# Reading a nanobody interface with a PqqD family protein

The target is a PqqD family protein from Alphaproteobacteria.

Target sequence: MERGTVVITADTVLRRKPDLVASDMGGETVMLDIDSGRYFGLSGVGPHLWDALARDTRVDALVASVREQFDAAPDEDVEHDVMEFLNRLVDKGLVRVVG

Starting nanobody: EVQLVESGGGLVQAGGSLRLFCAASGFTLSNIFVAWLRQAPGKRREWVADIAGDDDTSYADSVKDRFTISRDNAKNTVSLQMNSLKPEDTAIYFCARPRNPDVRHILAFARDYAYWGQGTQVTVSS

Co-folded model of the target and the binder:
Amino acid sequence: MERGTVVITADTVLRRKPDLVASDMGGETVMLDIDSGRYFGLSGVGPHLWDALARDTRVDALVASVREQFDAAPDEDVEHDVMEFLNRLVDKGLVRVVG
Amino acid sequence: EVQLVESGGGLVQAGGSLRLFCAASGFTLSNIFVAWLRQAPGKRREWVADIAGDDDTSYADSVKDRFTISRDNAKNTVSLQMNSLKPEDTAIYFCARPRNPDVRHILAFARDYAYWGQGTQVTVSS
């Protein structure tokens, strides 16, 4: 069995897992992963990114969309923080690398 | 109202250890999502580790294998054991939670957490 750490780059194409049941709860998205039986919550920019991931989407496009639609705080590194967020979704099996 | 209070910070030599505590006032930390974040001088607040209500844990790559987050339901605390400390770990450490803590959250920015403690200073000298 071979196990590697998934590393995403700006060129990576991502897509959300198809079998998640999701509901909007007061500005948060709550998702049930039926395979694991676990619930996951997203808020802030998370629900926006989740909606974009309904289609095959490049990481750099996701970062750009956050810059376009959300005002960054002075101490925020949007590219770094969005990429770390996306990598965490991949690590938790909520988002897949397509190509 | 939700109130979080951090404690356990201090001055330590590089290679040393500290244990931080996050306590709740007037409510329980049992079975809820809690995170630790930190802010180094001149830097942004960054995510360090979190623990979900089912005790599933996650860690930032920079602290993995050195830090351990855990929950003590009897004491109503969440703690962060920090081993092999480096000068780069010098920061104010905060515990935080989202508005709905009943599930695990993955949050992109520090501002996405709804409730924060006041923080506890950790200083690691060379």

All structures and binding effects here are model predictions, and experiments might show something different.

## Trial 1: Phe109Leu

In the binder's CDR3 loop, Phe109 rests against target Val45, Glu76 and Asp81. Can leucine do the same job?

Prediction: The swap ranks lower, so the starting nanobody remains the working design. Leucine trades target Glu76 for Val82 and Phe85, the binder shifts, and a backbone hydrogen bond to target Gly41 is lost. The broader ring probably seats the loop better.

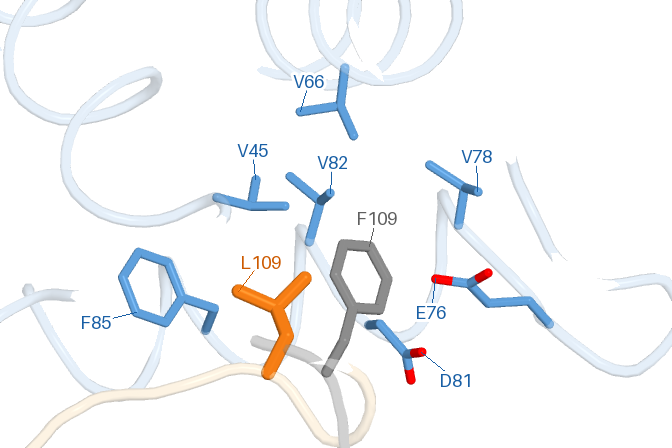
Phe109Leu near target Val45, Glu76 and Phe85, with the old side chain gray, the new one orange and target residues blue. These views use one predicted model apiece and draw its polar contacts as dashes; some don't hold up in repeat predictions, and the text doesn't count them.

## Trial 2: Asp56Asn + Arg111Tyr

Asp56 in CDR2 forms salt bridges with target Arg38 and Lys92. Arg111 in CDR3 pairs with target Glu76 and hydrogen-bonds to the Asp71 backbone. What if both become neutral?

Prediction: The pair ranks far worse and is dropped. No reliable pose emerges. Lost charge pairing may contribute, but neither swap can be singled out.

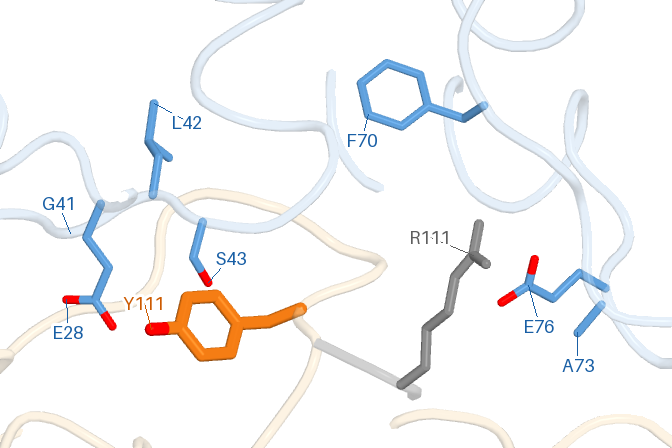
Arg111Tyr laid onto the earlier design's pose, near target Phe70, Ala73 and Glu76.

## Trial 3: His105Gly

His105 in CDR3 lies against target Gly41. How does the binder fare without this side chain?

Prediction: Removing it is expected to hurt, and histidine stays. Glycine only grazes target Gly41. Neighbouring residues gain contacts, but these may not offset a smaller surface and a looser loop.

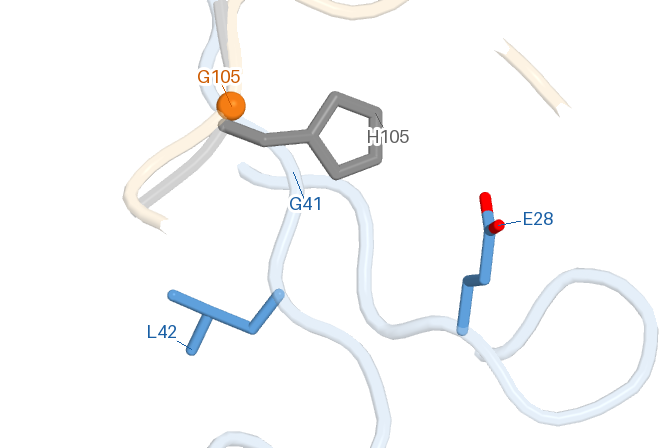
His105Gly beside target Glu28, Gly41 and Leu42.

## Trial 4: Asp56Ile + Asp112Leu

Binder Asp56 pairs with target Arg38 and Lys92, while Asp112 in CDR3 skims target Ser43, Gly44 and Val45. Do hydrophobic side chains suit these spots?

Prediction: The variant comes out far behind and is discarded. Its placement is too uncertain for contacts to explain why.

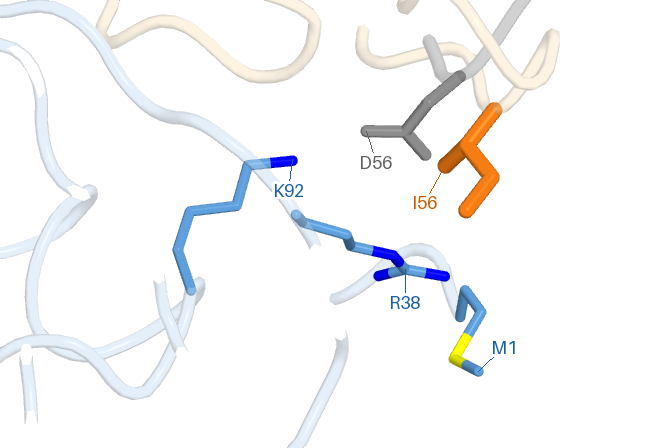
Asp56Ile with target Arg38 and Lys92.

## Trial 5: Ile106Thr + Leu107Asn

In CDR3, Ile106 bonds backbone to backbone with target Gly41 and nestles among Phe85, Arg88, Leu89 and Lys92. Binder Leu107 brushes target Ser43, Phe85 and Arg88. What do polar replacements do?

Prediction: They rank lower and are not kept. Thr106 retains target Gly41 and Leu89, Asn107 hydrogen-bonds to target Ser43, and both backbones bond to target Arg88. The new bonds apparently fail to repay the lost hydrophobic packing.

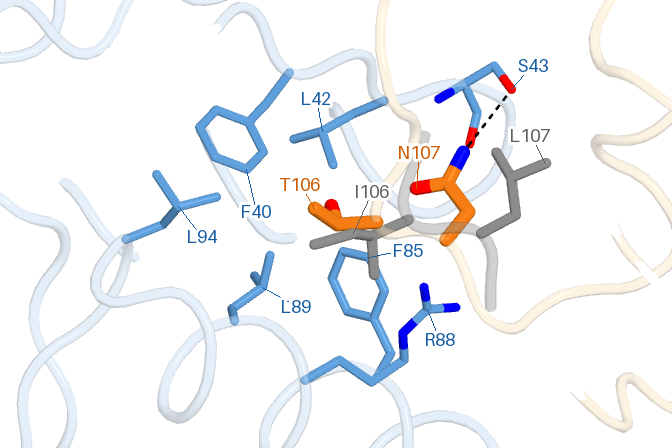
Ile106Thr + Leu107Asn among target Ser43, Phe85, Arg88 and Leu89.

## Trial 6: Ile106Gln + Leu107Trp

Binder Ile106 sits against target Phe85 and Leu89, with binder Leu107 at the margin. What about a longer polar residue beside a large aromatic one?

Prediction: This combination ranks far lower and is set aside. With no dependable pose, buried polarity and crowding are only possible explanations.

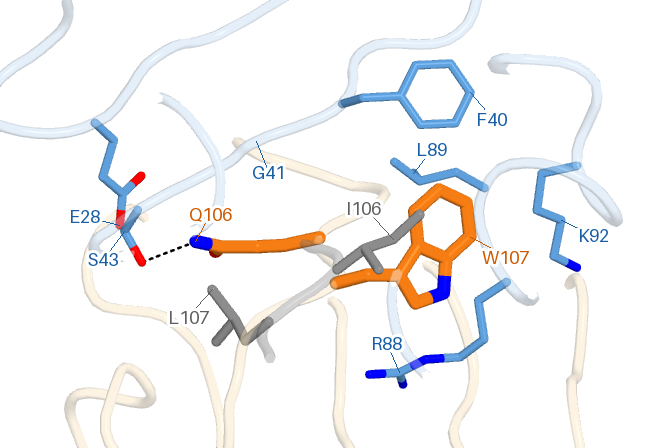
Ile106Gln + Leu107Trp with target Gly41, Ser43, Arg88 and Leu89.

## Trial 7: His105Asp

Binder His105 touches target Gly41, on a surface that also carries basic residues. Is an acid welcome here?

Prediction: Aspartate ranks worse, so histidine remains. Asp105 forms salt bridges with target Arg38 and Lys92, but the binder shifts and its Asp56 loses Arg38. The new pairing seems to come at the expense of an existing one.

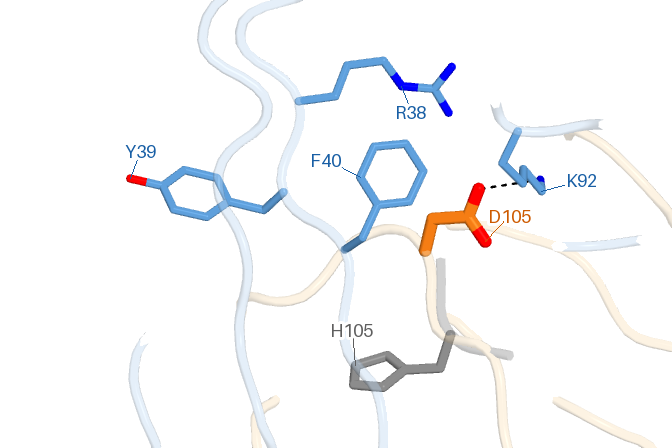
His105Asp near target Arg38, Phe40 and Lys92, with the old binder laid onto the new pose.

## Trial 8: Asn100Lys

Asn100 in CDR3 hardly reaches target Glu28. What does a longer, positive side chain bring?

Prediction: Lysine comes out behind and is dropped. It leans on target Glu28 without forming a salt bridge, while packing against target Lys92 and Glu76 is lost elsewhere. Mere proximity of opposite charges appears insufficient.

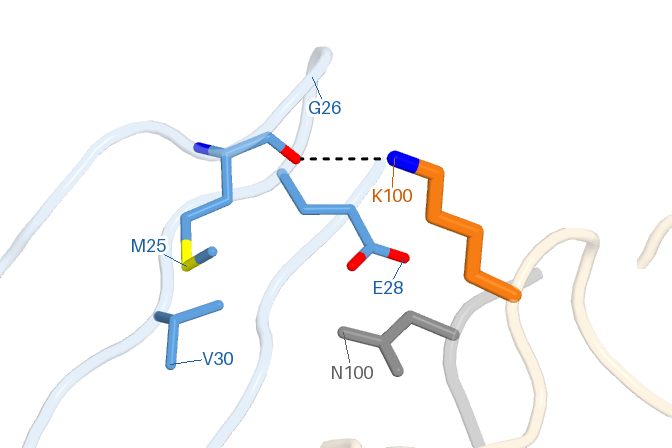
Asn100Lys near target Met25, Glu28 and Val30.

## Trial 9: Arg104Tyr + Leu107Val

Arg104 in CDR3 contacts target Phe40 and Lys92 and bonds to the Gly41 backbone, with its charge near target Arg88 and Lys92. Binder Leu107 lightly touches target Ser43, Phe85 and Arg88. How do tyrosine and valine compare?

Prediction: The pair ranks higher and becomes the working design. Tyr104 preserves the packing and backbone bond without the like charge, while Val107 stays marginal. Relief of repulsion is plausible, though either swap could contribute.

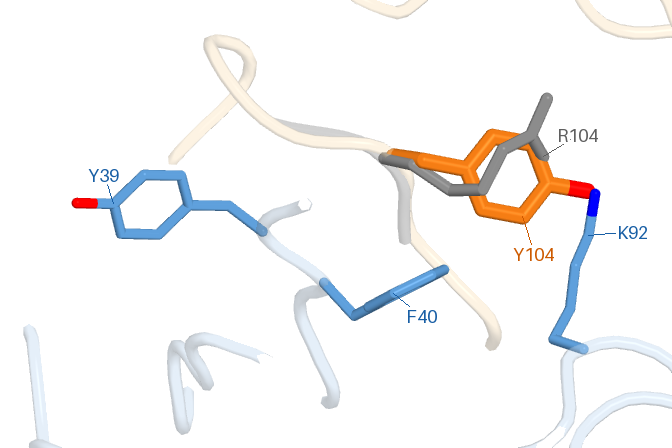
Arg104Tyr beside target Tyr39, Phe40 and Lys92.

## Trial 10: Ile106Leu + Asp112Ser

Binder Ile106 now meets target Gly41, Phe85, Arg88 and Leu89. Binder Asp112 touches target Gly44 and makes a backbone hydrogen bond to Ser43. What follows from reshaping one and neutralising the other?

Prediction: Together the swaps are expected to help, and both are carried forward. Leu106 keeps those contacts except target Leu89, Ser112 makes only faint contact, and binder His105 gains a hydrogen bond to target Ser43. The loop may settle better, but the credit cannot be divided.

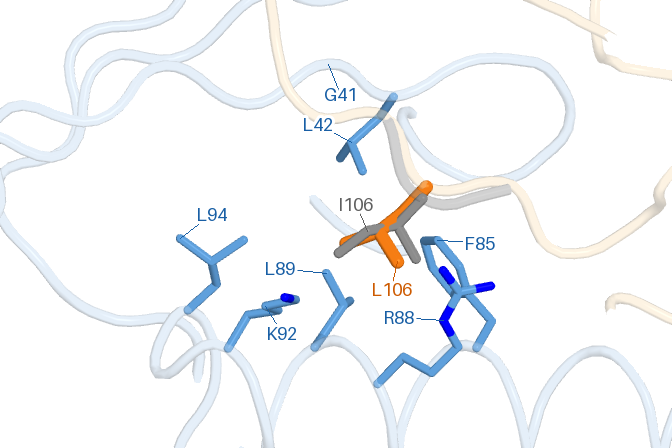
Ile106Leu among target Gly41, Phe85, Arg88 and Leu89.

## Trial 11: Val107Leu

Binder Val107 only skims target Ser43 and Phe85. Does returning to leucine matter?

Prediction: The reversal ranks far worse, so valine stays. Leucine also makes little contact, but binder Arg99 and Asn100 lose backbone hydrogen bonds to target Glu28. Direct contacts do not explain the drop; valine may act through loop shape.

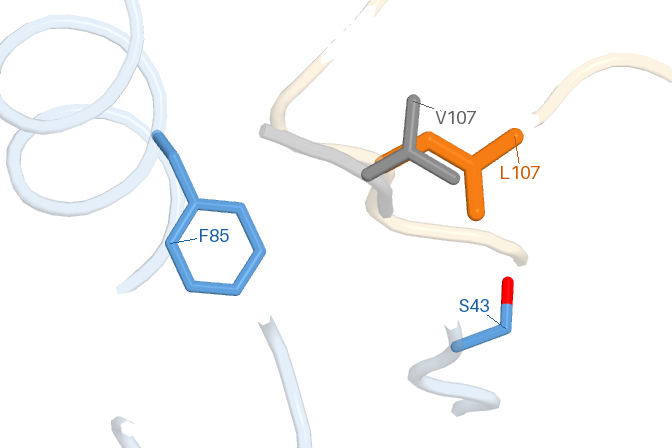
Val107Leu near target Ser43 and Phe85.

## Trial 12: Ser112Gly

Binder Ser112 grazes target Ser43 and Gly44. What happens when it shrinks to glycine?

Prediction: The swap is predicted to be very damaging, and serine is retained. Gly112 gains a backbone bond to target Ser43, but binder His105 and Ser58 lose their hydrogen bonds to target Ser43 and Lys92, respectively. Extra flexibility may unsettle the interface.

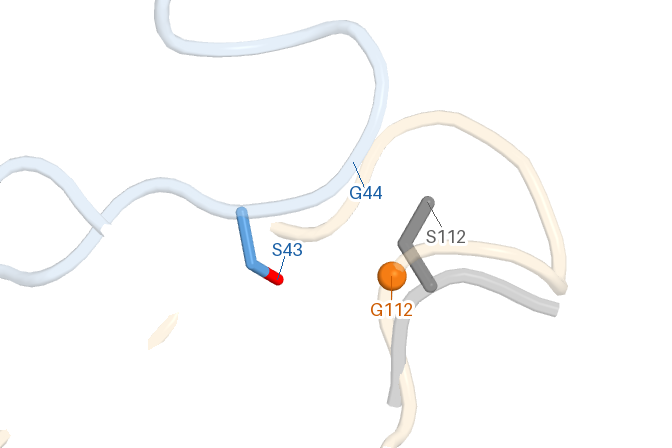
Ser112Gly beside target Ser43 and Gly44.

## Trial 13: His105Gln + Leu106Ile

Binder His105 now contacts target Glu28, Gly41 and Leu42 and bonds to Ser43. Binder Leu106 presses against target Phe85 and Arg88. Can glutamine and isoleucine stand in?

Prediction: They come out behind and are not adopted. Gln105 retains only target Gly41, while Ile106 exchanges target Arg88 for Leu89. Losing histidine's contacts is a possible cause, though it is not isolated here.

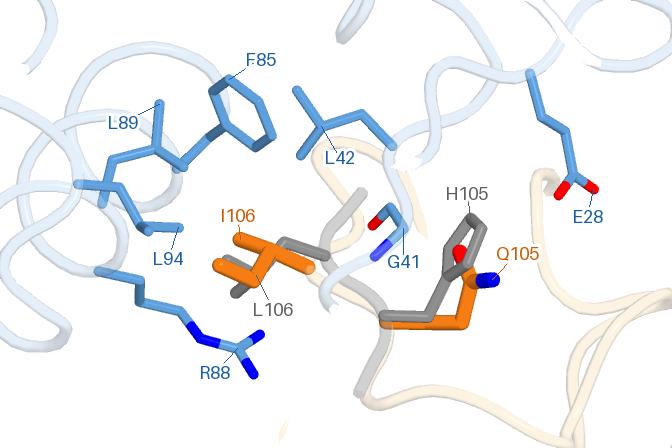
His105Gln + Leu106Ile with target Glu28, Gly41, Phe85 and Leu89.

## Trial 14: Val103Trp + His105Asn

Val103 in CDR3 rests on target Tyr39 and Phe40, and binder His105 lies along target Gly41 to Ser43. What comes of enlarging the first and shortening the second?

Prediction: The variant ranks far lower and is discarded. Trp103 adds target Met25 and Val30, but Asn105 scarcely reaches the target, and binder Arg44 loses target His80. Either added bulk or the missing histidine could be responsible.

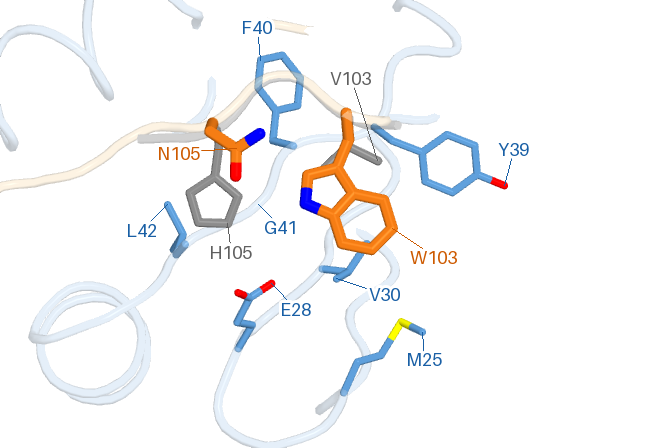
Val103Trp + His105Asn near target Met25, Val30, Tyr39 and Gly41.

## Trial 15: Arg111Tyr

Binder Arg111 still holds target Glu76 and the Asp71 backbone. How does tyrosine fare as a lone swap?

Prediction: It is expected to hurt greatly, so arginine stays. Tyr111 finds no lasting partner, and binder Arg44 loses target His80. Arginine's reach and charge probably anchor the binder to this acidic loop.

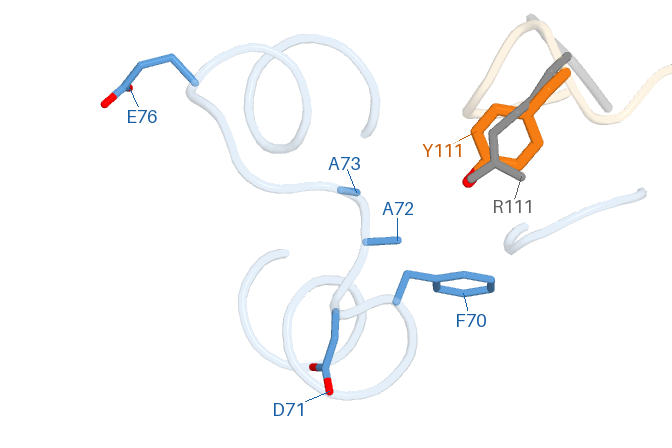
Arg111Tyr beside target Asp71, Ala73 and Glu76.

## Trial 16: Asp56Tyr

Binder Asp56 forms salt bridges with target Arg38 and Lys92. What if an aromatic ring takes its place?

Prediction: Tyrosine comes out ahead and joins the working design. It lies against both target residues and hydrogen-bonds to Lys92, although binder Arg99 and Asn100 lose their bonds to target Glu28. Long basic side chains offer packing surface as well as charge, which likely suits a ring with a polar tip.

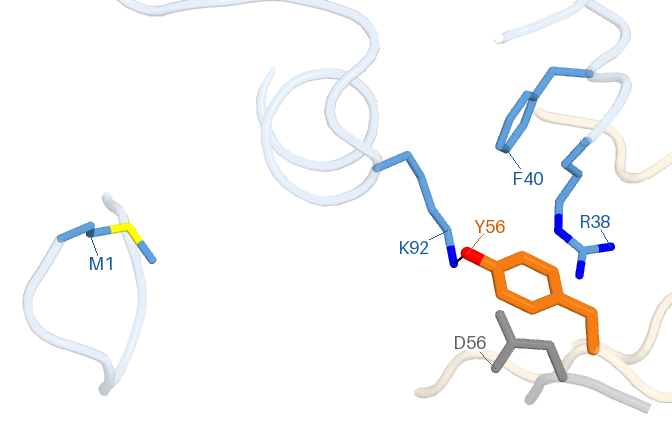
Asp56Tyr with target Arg38, Phe40 and Lys92.

## Trial 17: Tyr104Glu + His105Asn

Binder Tyr104 contacts target Phe40 and Lys92 and hydrogen-bonds to Gly41 and Arg88. Binder His105 touches target Gly41 and bonds to Ser43. How do an acid and an amide compare?

Prediction: The pair ranks worse and is dropped. Glu104 gains salt bridges to target Arg38 and Lys92, but binder Tyr56 loses Lys92, and Asn105 only brushes target Gly41. Competition for the lysine or loss of histidine may outweigh the attraction.

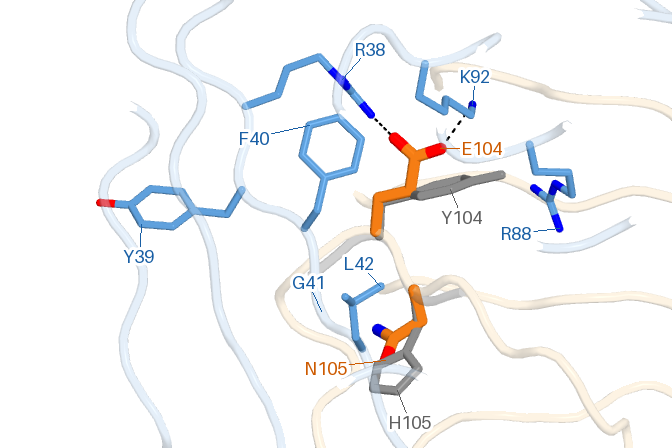
Tyr104Glu + His105Asn near target Arg38, Phe40, Gly41 and Lys92.

## The final design

The best design carries Asp56Tyr + Arg104Tyr + Ile106Leu + Leu107Val + Asp112Ser. It ranks far higher than the start, and its interface is confidently predicted.

Final sequence: EVQLVESGGGLVQAGGSLRLFCAASGFTLSNIFVAWLRQAPGKRREWVADIAGDDYTSYADSVKDRFTISRDNAKNTVSLQMNSLKPEDTAIYFCARPRNPDVYHLVAFARSYAYWGQGTQVTVSS

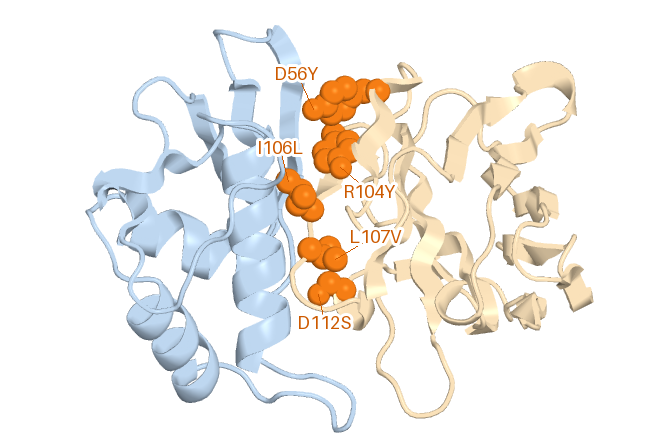
The final complex, with the target pale blue, the binder pale orange and side chains that differ from the start as orange spheres.

## What this target wants

The predictions favor a CDR3 whose backbone pairs with target Gly41 through binder positions 104 and 106. Histidine is preferred at 105, as every variant replacing it falls behind. Tyrosine at 104 and an aliphatic residue at 106, against target Phe85, also appear suitable, though both are tested only in paired swaps. Further along, the binder does best with aromatic Phe109 near target Val45 and positive Arg111 facing target Glu76. Binder Val107 and Ser112 matter despite scant contact, perhaps by shaping the loop.

In CDR2, the predictions favor tyrosine at 56 against target Arg38 and Lys92, while the binder's untested Asp50 and Asp54 supply salt bridges to target Arg88 and Arg38. They argue against glycine at binder positions 105 and 112, leucine at 107 and, less certainly, polar residues at 106 or CDR3 acids that compete for the basic residues CDR2 already engages.